Target, a tetratricopeptide repeat protein from *Erwinia amylovora* (possibly one domain of it): SGQDSMLPLAKSLFQHLLKQDDRNSELWLKLSGLYNMAHDLAREERCLQNAIQRDAANAVNILRMATVYSHTGRLEEAKALCQKALKGQLSAI
Starting binder, a nanobody: QVQLAESGGGLVQPGGSLRLSCSASGGIDSIDVMGWYRQAPGKQRELVASILIKGSGTTNYADSVKGRFTISRDNVEKRVYLEMNNLKPEDTAVYYCNADLGVYEYWGQGTQVTVSS

Tetratricopeptide repeats are built from pairs of packed helices. The site here lies mostly on helices, with a few loop residues, and it mixes three kinds of surface. Basic residues (K11, K19, R43, R46, R74) sit among acidic ones (D22, D40, E45), and greasy patches lie around L18 and W28 and around L41 and A42.

The nanobody meets this surface with its three variable loops (CDR1, CDR2, CDR3) and some framework residues. In the starting model, CDR1 D32 paired with target R46, CDR2 L52 packed on E45 and R46, and CDR3 spread over R43, K19 and W28, ending with E105 beside K11. Residues are numbered sequentially along each chain, not by an antibody scheme.

Structures and outcomes alike are computed; no binding was measured. Each variant was compared with the incumbent, the best design so far, and replaced it only if favored.

## Variant 1: D32S and L52W

This variant changed CDR1 D32 to serine and CDR2 L52 to tryptophan. It was strongly disfavored by the calculation, and the incumbent stayed. D32 had packed on target R46 and formed a salt bridge with it, while L52 had packed on E45 and R46. Neither new side chain was placed reliably, so its contacts cannot be read. Serine has no charge to offer R46, which may be part of the loss, but the two substitutions cannot be separated.

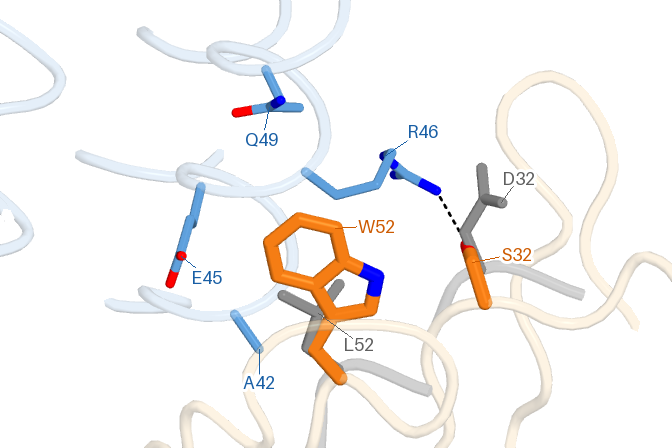
D32S and L52W near target A42, E45, R46 and Q49, with old side chains gray, new ones orange and target residues blue. Each close-up shows one of several predicted models, with close polar atoms joined by dashes; a bond that most other predictions lack is treated as absent in the text.

## Variant 2: G102Y

Here CDR3 G102 became tyrosine. By the model, the variant was more likely to bind than the incumbent, and it took over that role. G102 had made only slight contact with target Q15, W28 and R46. Y102 packed on D22 and W28 and hydrogen-bonded to D22 and R54. Elsewhere, T58 lost its packing on L41 and D100 its salt bridge with R46. The likely reason for the gain is that an aromatic, polar side chain gave this position contacts that glycine could not.

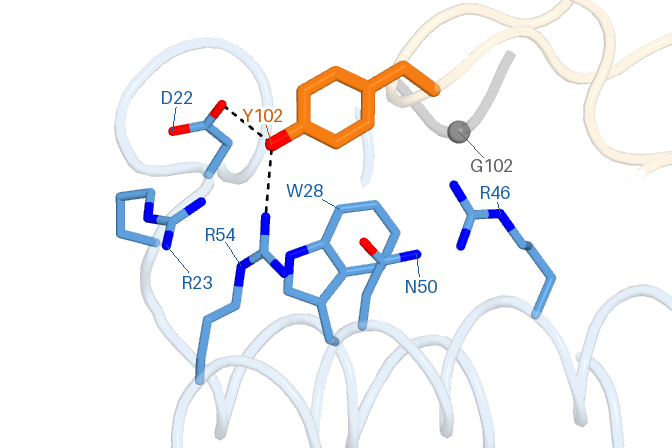
G102Y with target D22, R23, W28, R46, N50 and R54.

## Variant 3: G55P and Y102R

CDR2 G55 became proline, and the newly installed Y102 became arginine. The calculation disfavored the pair, so Y102 was kept. P55 packed on target Q49, where G55 had held no steady contact. R102 lost the tyrosine's contacts with D22, W28 and R54, leaving a hydrogen bond from its own backbone to R46. That loss may outweigh the small gain at P55, though the pair does not show which substitution did the harm.

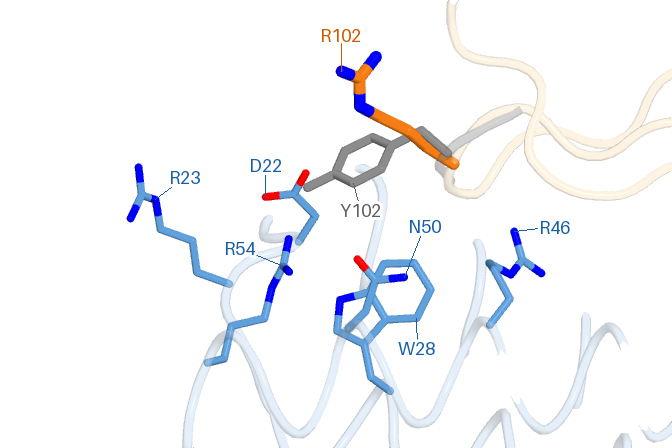
Y102R with target D22, R23, W28, R46, N50 and R54.

## Variant 4: D100L

This substitution put leucine in place of CDR3 D100. The model judged the variant less likely to bind than the incumbent. D100 had packed on target R43 and paired with its charge; L100 kept the packing but lost the salt bridge. K54 gained packing on R46 and V103 on Q15, while V33 lost its packing on R46 and Y102 its hydrogen bond to R54. The missing charge pair probably contributed, since leucine cannot replace it.

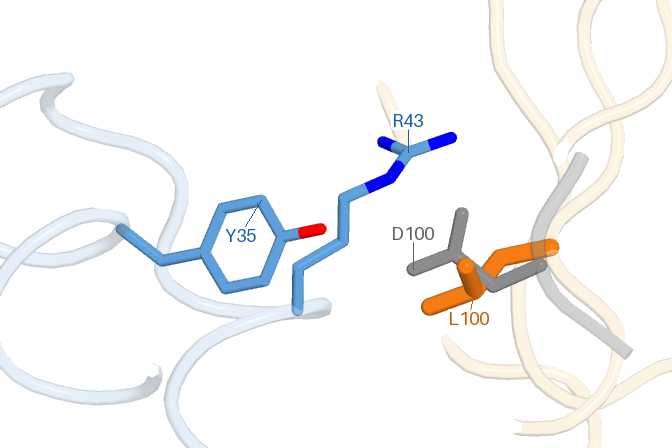
D100L with target Y35 and R43.

## Variant 5: V33I and Y104F

CDR1 V33 became isoleucine and CDR3 Y104 became phenylalanine. Binding was predicted to be far less likely, and the incumbent stayed. I33 still packed on target A42 and R43 but no longer on R46, and F104 packed on K19 just as Y104 had. These changes look too small to explain so large a drop, and the pair leaves open which residue mattered.

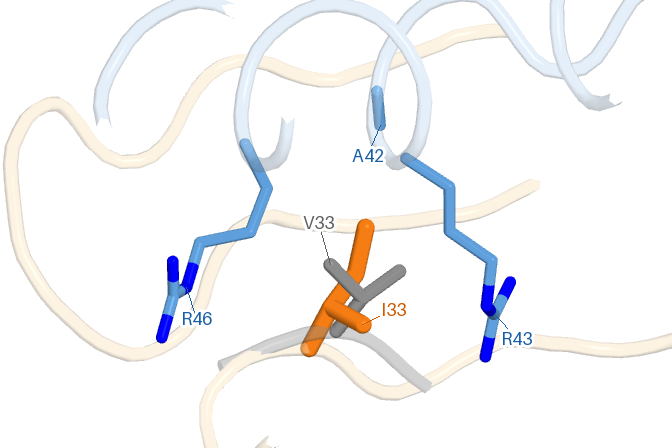
V33I with target A42, R43 and R46.

## Variant 6: T58D and A99P

CDR2 T58 became aspartate, and CDR3 A99 became proline. The calculation strongly disfavored this variant. T58 had hydrogen-bonded to target E45 and R74, while A99 had only grazed R43. Neither replacement was positioned with confidence. An acid at 58 could suit R74 but would be repelled by E45, a plausible part of the problem; the share due to A99P is unknown.

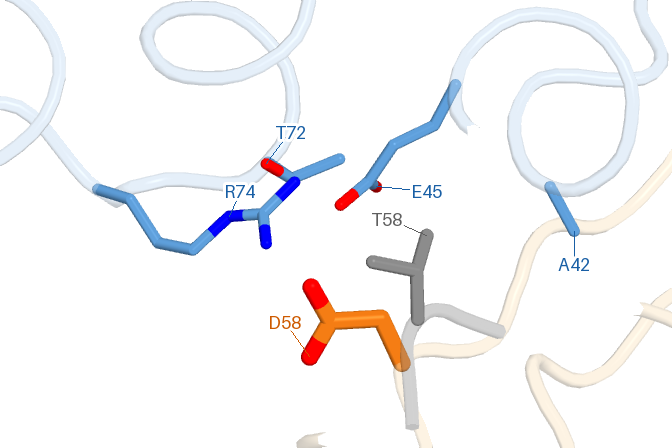
T58D, laid onto the earlier design's pose, with target A42, E45, T72 and R74.

## Variant 7: D32E and V103I

In this variant CDR1 D32 became glutamate and CDR3 V103 became isoleucine. By the model it was less likely to bind than the incumbent. Yet E32 kept both the packing and the salt bridge with target R46, and I103 still packed on L18, K19 and W28. The listed contacts therefore do not explain the result. Both substitutions add bulk while preserving chemical character, so a tight fit is possible but unproven.

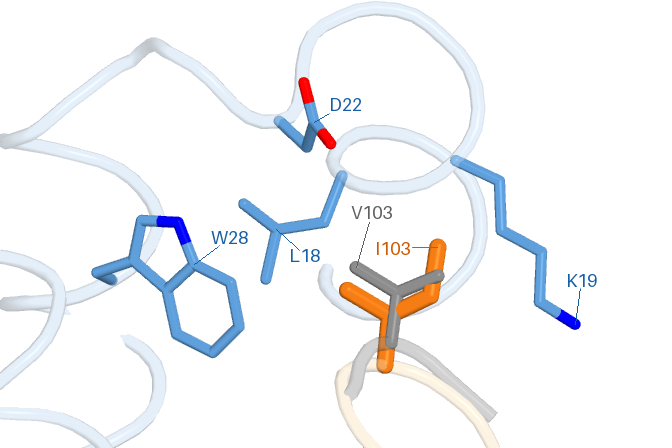
V103I with target L18, K19, D22 and W28.

## Variant 8: G35R and E105D

CDR1 G35 became arginine, and CDR3 E105 became aspartate. The variant was strongly disfavored by the calculation. G35 had lain lightly against target R43, while E105 had formed a salt bridge with K11 and a hydrogen bond to Q15. The model gave no dependable position for either new residue. Arginine at 35 would bring a large positive charge toward R43, a likely source of trouble, although E105D could also have contributed.

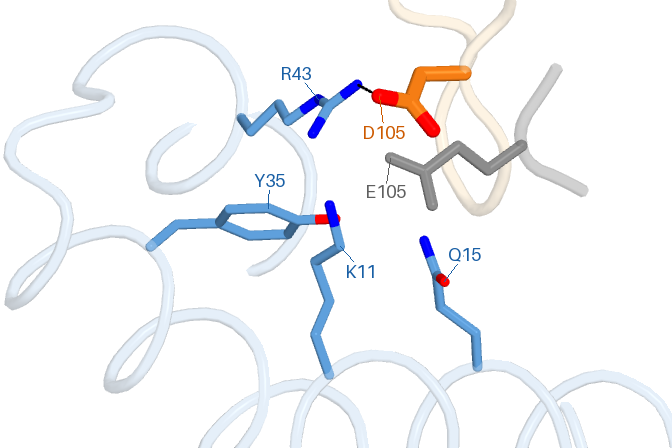
E105D with target K11, Q15, Y35 and R43.

## Variant 9: G35A and D100A

Alanine replaced both CDR1 G35 and CDR3 D100. The model rated this variant much less likely to bind. A35 touched target R43 as lightly as G35 had, but A100 kept only slight contact with R43, losing the packing and salt bridge of D100. New packing of L52 on A42 and T58 on L41 did not compensate. The lost charge pair is the clearest candidate cause, though G35A came with it.

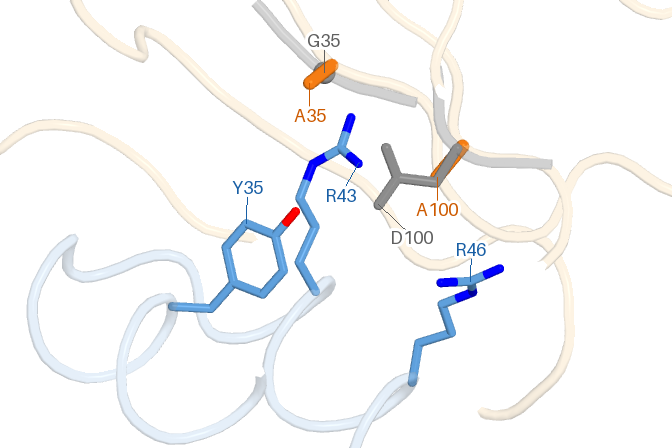
G35A and D100A with target Y35, R43 and R46.

## Variant 10: D32L and L52M

CDR1 D32 became leucine and CDR2 L52 became methionine. The pair was strongly disfavored by the calculation, leaving the incumbent in place. As before, D32 had packed on and paired with target R46, and L52 had packed on E45 and R46. Neither replacement could be located reliably. Leucine cannot answer the charge on R46, which fits the result without excluding a cost from L52M.

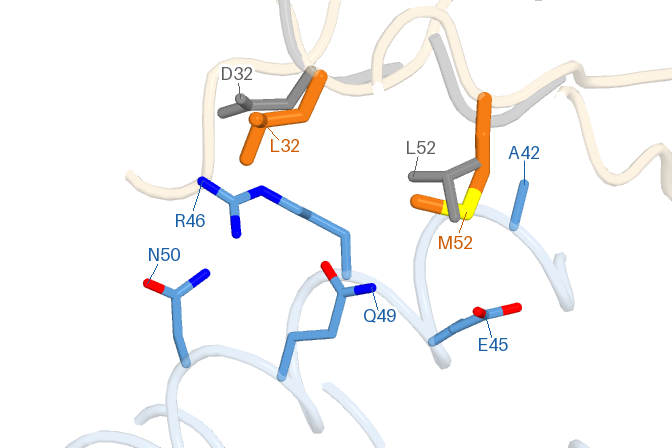
D32L and L52M, laid onto the earlier design's pose, with target A42, E45, R46, Q49 and N50.

## Variant 11: D100I and V103I

Both substitutions fell in CDR3, with isoleucine replacing D100 and V103. Binding was far less likely, by the model. I100 packed on target R43 without the salt bridge D100 had made, and I103 kept its predecessor's packing on L18, K19 and W28. Losing the charge pair may have hurt, but the contacts do not account for the size of the drop.

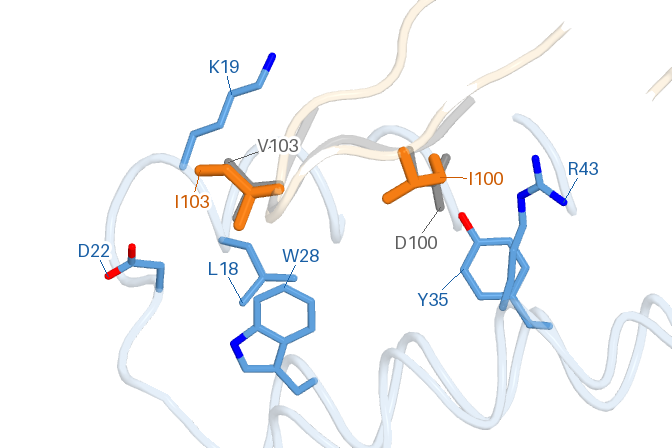
D100I and V103I with target L18, K19, D22, W28, Y35 and R43.

## Variant 12: S56E and E105S

CDR2 S56 became glutamate, and CDR3 E105 became serine. This variant was disfavored by the calculation. E56 formed a salt bridge with target R74 but sat near the like charge of E77. S105 lost the salt bridge with K11 and the hydrogen bond to Q15, keeping only slight contact with Q15. N98 gained a hydrogen bond from its backbone to R43. An uncharged residue opposite K11 is a probable weakness, though S56E may share the blame.

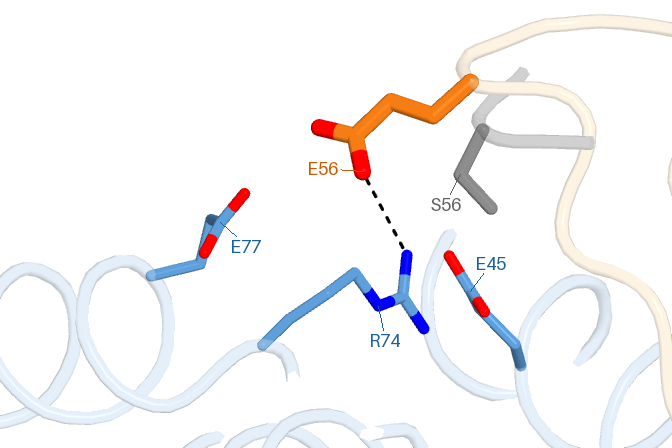
S56E with target E45, R74 and E77.

## Variant 13: V33Y and S50Y

Tyrosine replaced CDR1 V33 and CDR2 S50. The model considered the variant much less likely to bind. V33 had packed on target A42, R43 and R46, and S50 had hydrogen-bonded to D40. Neither tyrosine settled into a trustworthy position. Two much larger side chains may simply not have fitted here, but the pair cannot show whether one alone would.

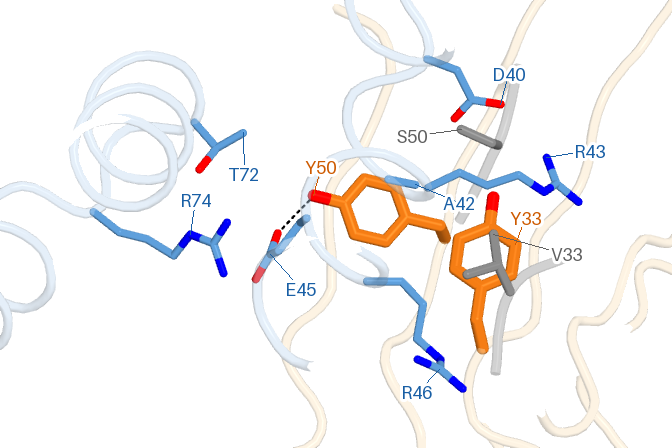
V33Y and S50Y with target D40, A42, R43, E45, R46, T72 and R74.

## Variant 14: G35S and D100L

CDR1 G35 became serine, while D100L returned in its company. The calculation favored this variant, which became the incumbent. S35 still only grazed target R43, and L100 packed on R43 without a salt bridge. L52 gained packing on A42, K54 on R46 and T58 on L41; V33 lost packing on R46, and Y102 its bond to R54. D100L alone had been disfavored against the same incumbent, so adding G35S reversed the outcome. The direct contacts of S35 do not show why.

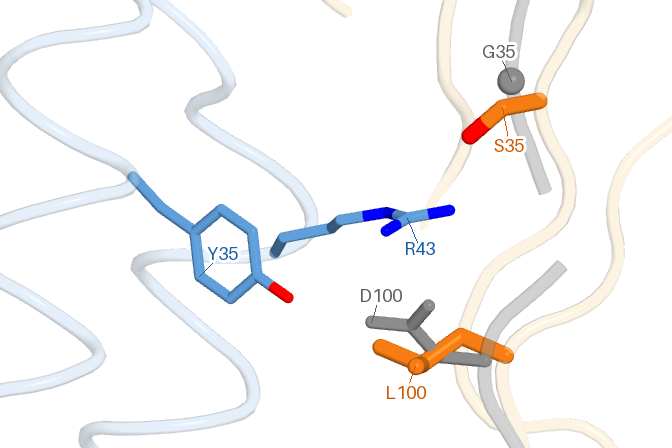
G35S and D100L with target Y35 and R43.

## Variant 15: N98S and Y102R

CDR3 N98 became serine, and Y102 became arginine, now alongside S35 and L100. By the model, the variant was more likely to bind, and it became the incumbent. S98 kept a hydrogen bond to target R43 and added one from its backbone. Y102 had been packing on W28; R102 instead formed a salt bridge with D22 and a hydrogen bond to the backbone of L18. S35 gained hydrogen bonds to D40 and R43, and Y37 one to D40, while L52, S56 and T58 each lost a contact. Opposite charges at R102 and D22 plausibly helped, but N98S shares the credit.

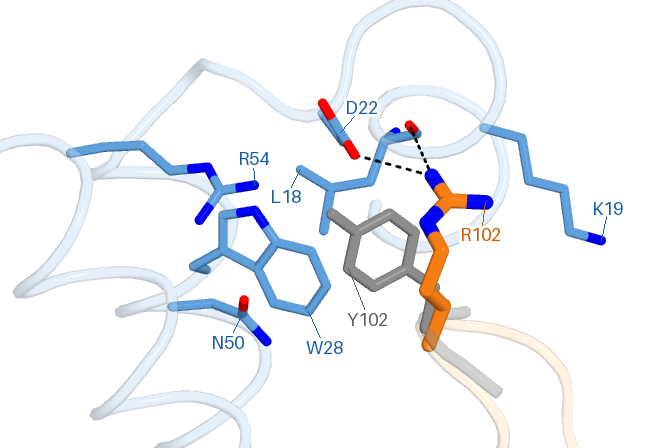
Y102R with target L18, K19, D22, W28, N50 and R54.

## Variant 16: Y104K

Lysine replaced CDR3 Y104. The calculation put this variant level with the incumbent, which was retained. Y104 had packed on target K19, whereas K104 held no steady contact. Two positive charges would not attract each other, which fits the lost contact, yet losing it carried no clear predicted cost.

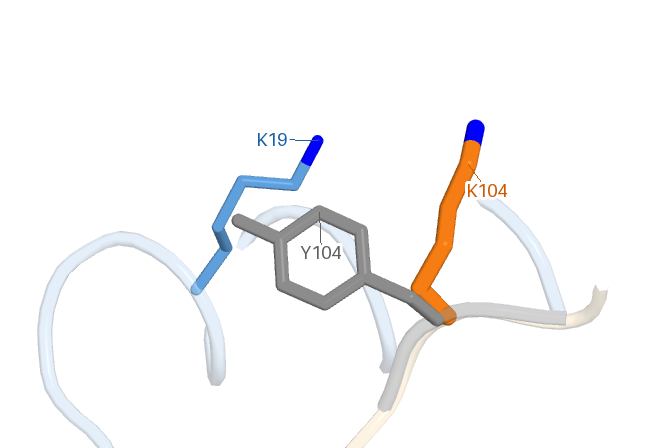
Y104K with target K19.

## The final design

The best design was the incumbent from variant 15, carrying G35S, N98S, D100L and G102R relative to the start: QVQLAESGGGLVQPGGSLRLSCSASGGIDSIDVMSWYRQAPGKQRELVASILIKGSGTTNYADSVKGRFTISRDNVEKRVYLEMNNLKPEDTAVYYCSALLRVYEYWGQGTQVTVSS

It was predicted to be far more likely to bind than the starting nanobody, with a confidently modelled interface.

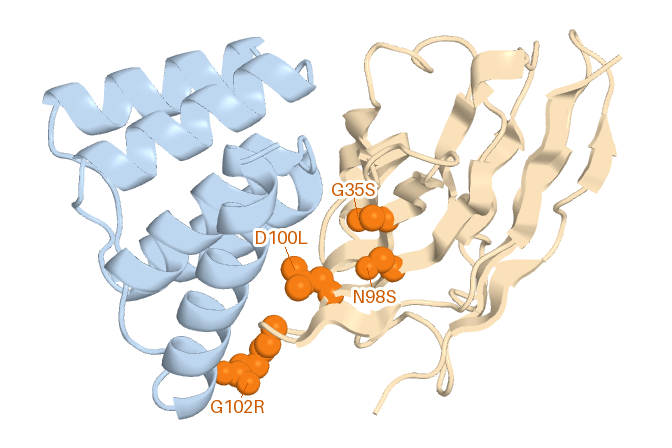
The whole final complex, target pale blue and binder pale orange, with side chains that differ from the start as orange spheres.

## What this target wants from a binder

The predictions favor a binder that answers the target's charges while keeping compact side chains between them. At 102, a side chain with reach is favored over glycine: tyrosine helped alone, and arginine helped alongside N98S by pairing with D22. Arginine had failed earlier beside G55P, so its value may depend on its surroundings.

Acids at 32 and 105 face R46 and K11. Every replacement tried there lost, even the like-charged ones, but always in pairs, so keeping D32 and E105 is the cautious choice. The same caution covers V33, S50, L52, T58 and V103, whose replacements appeared only in losing pairs.

Positions 35 and 100 are best considered together. Leucine at 100 was disfavored with G35 but favored with S35; alanine and isoleucine at 100 lost in other combinations. Serine at 35 is the supported choice, and arginine there is best avoided. Position 104 seems more forgiving, since lysine matched tyrosine.

What to avoid, then, is giving up a charge partner without compensation, or adding bulk at the compact positions. These remain lessons about predicted binding, to be tested by experiment.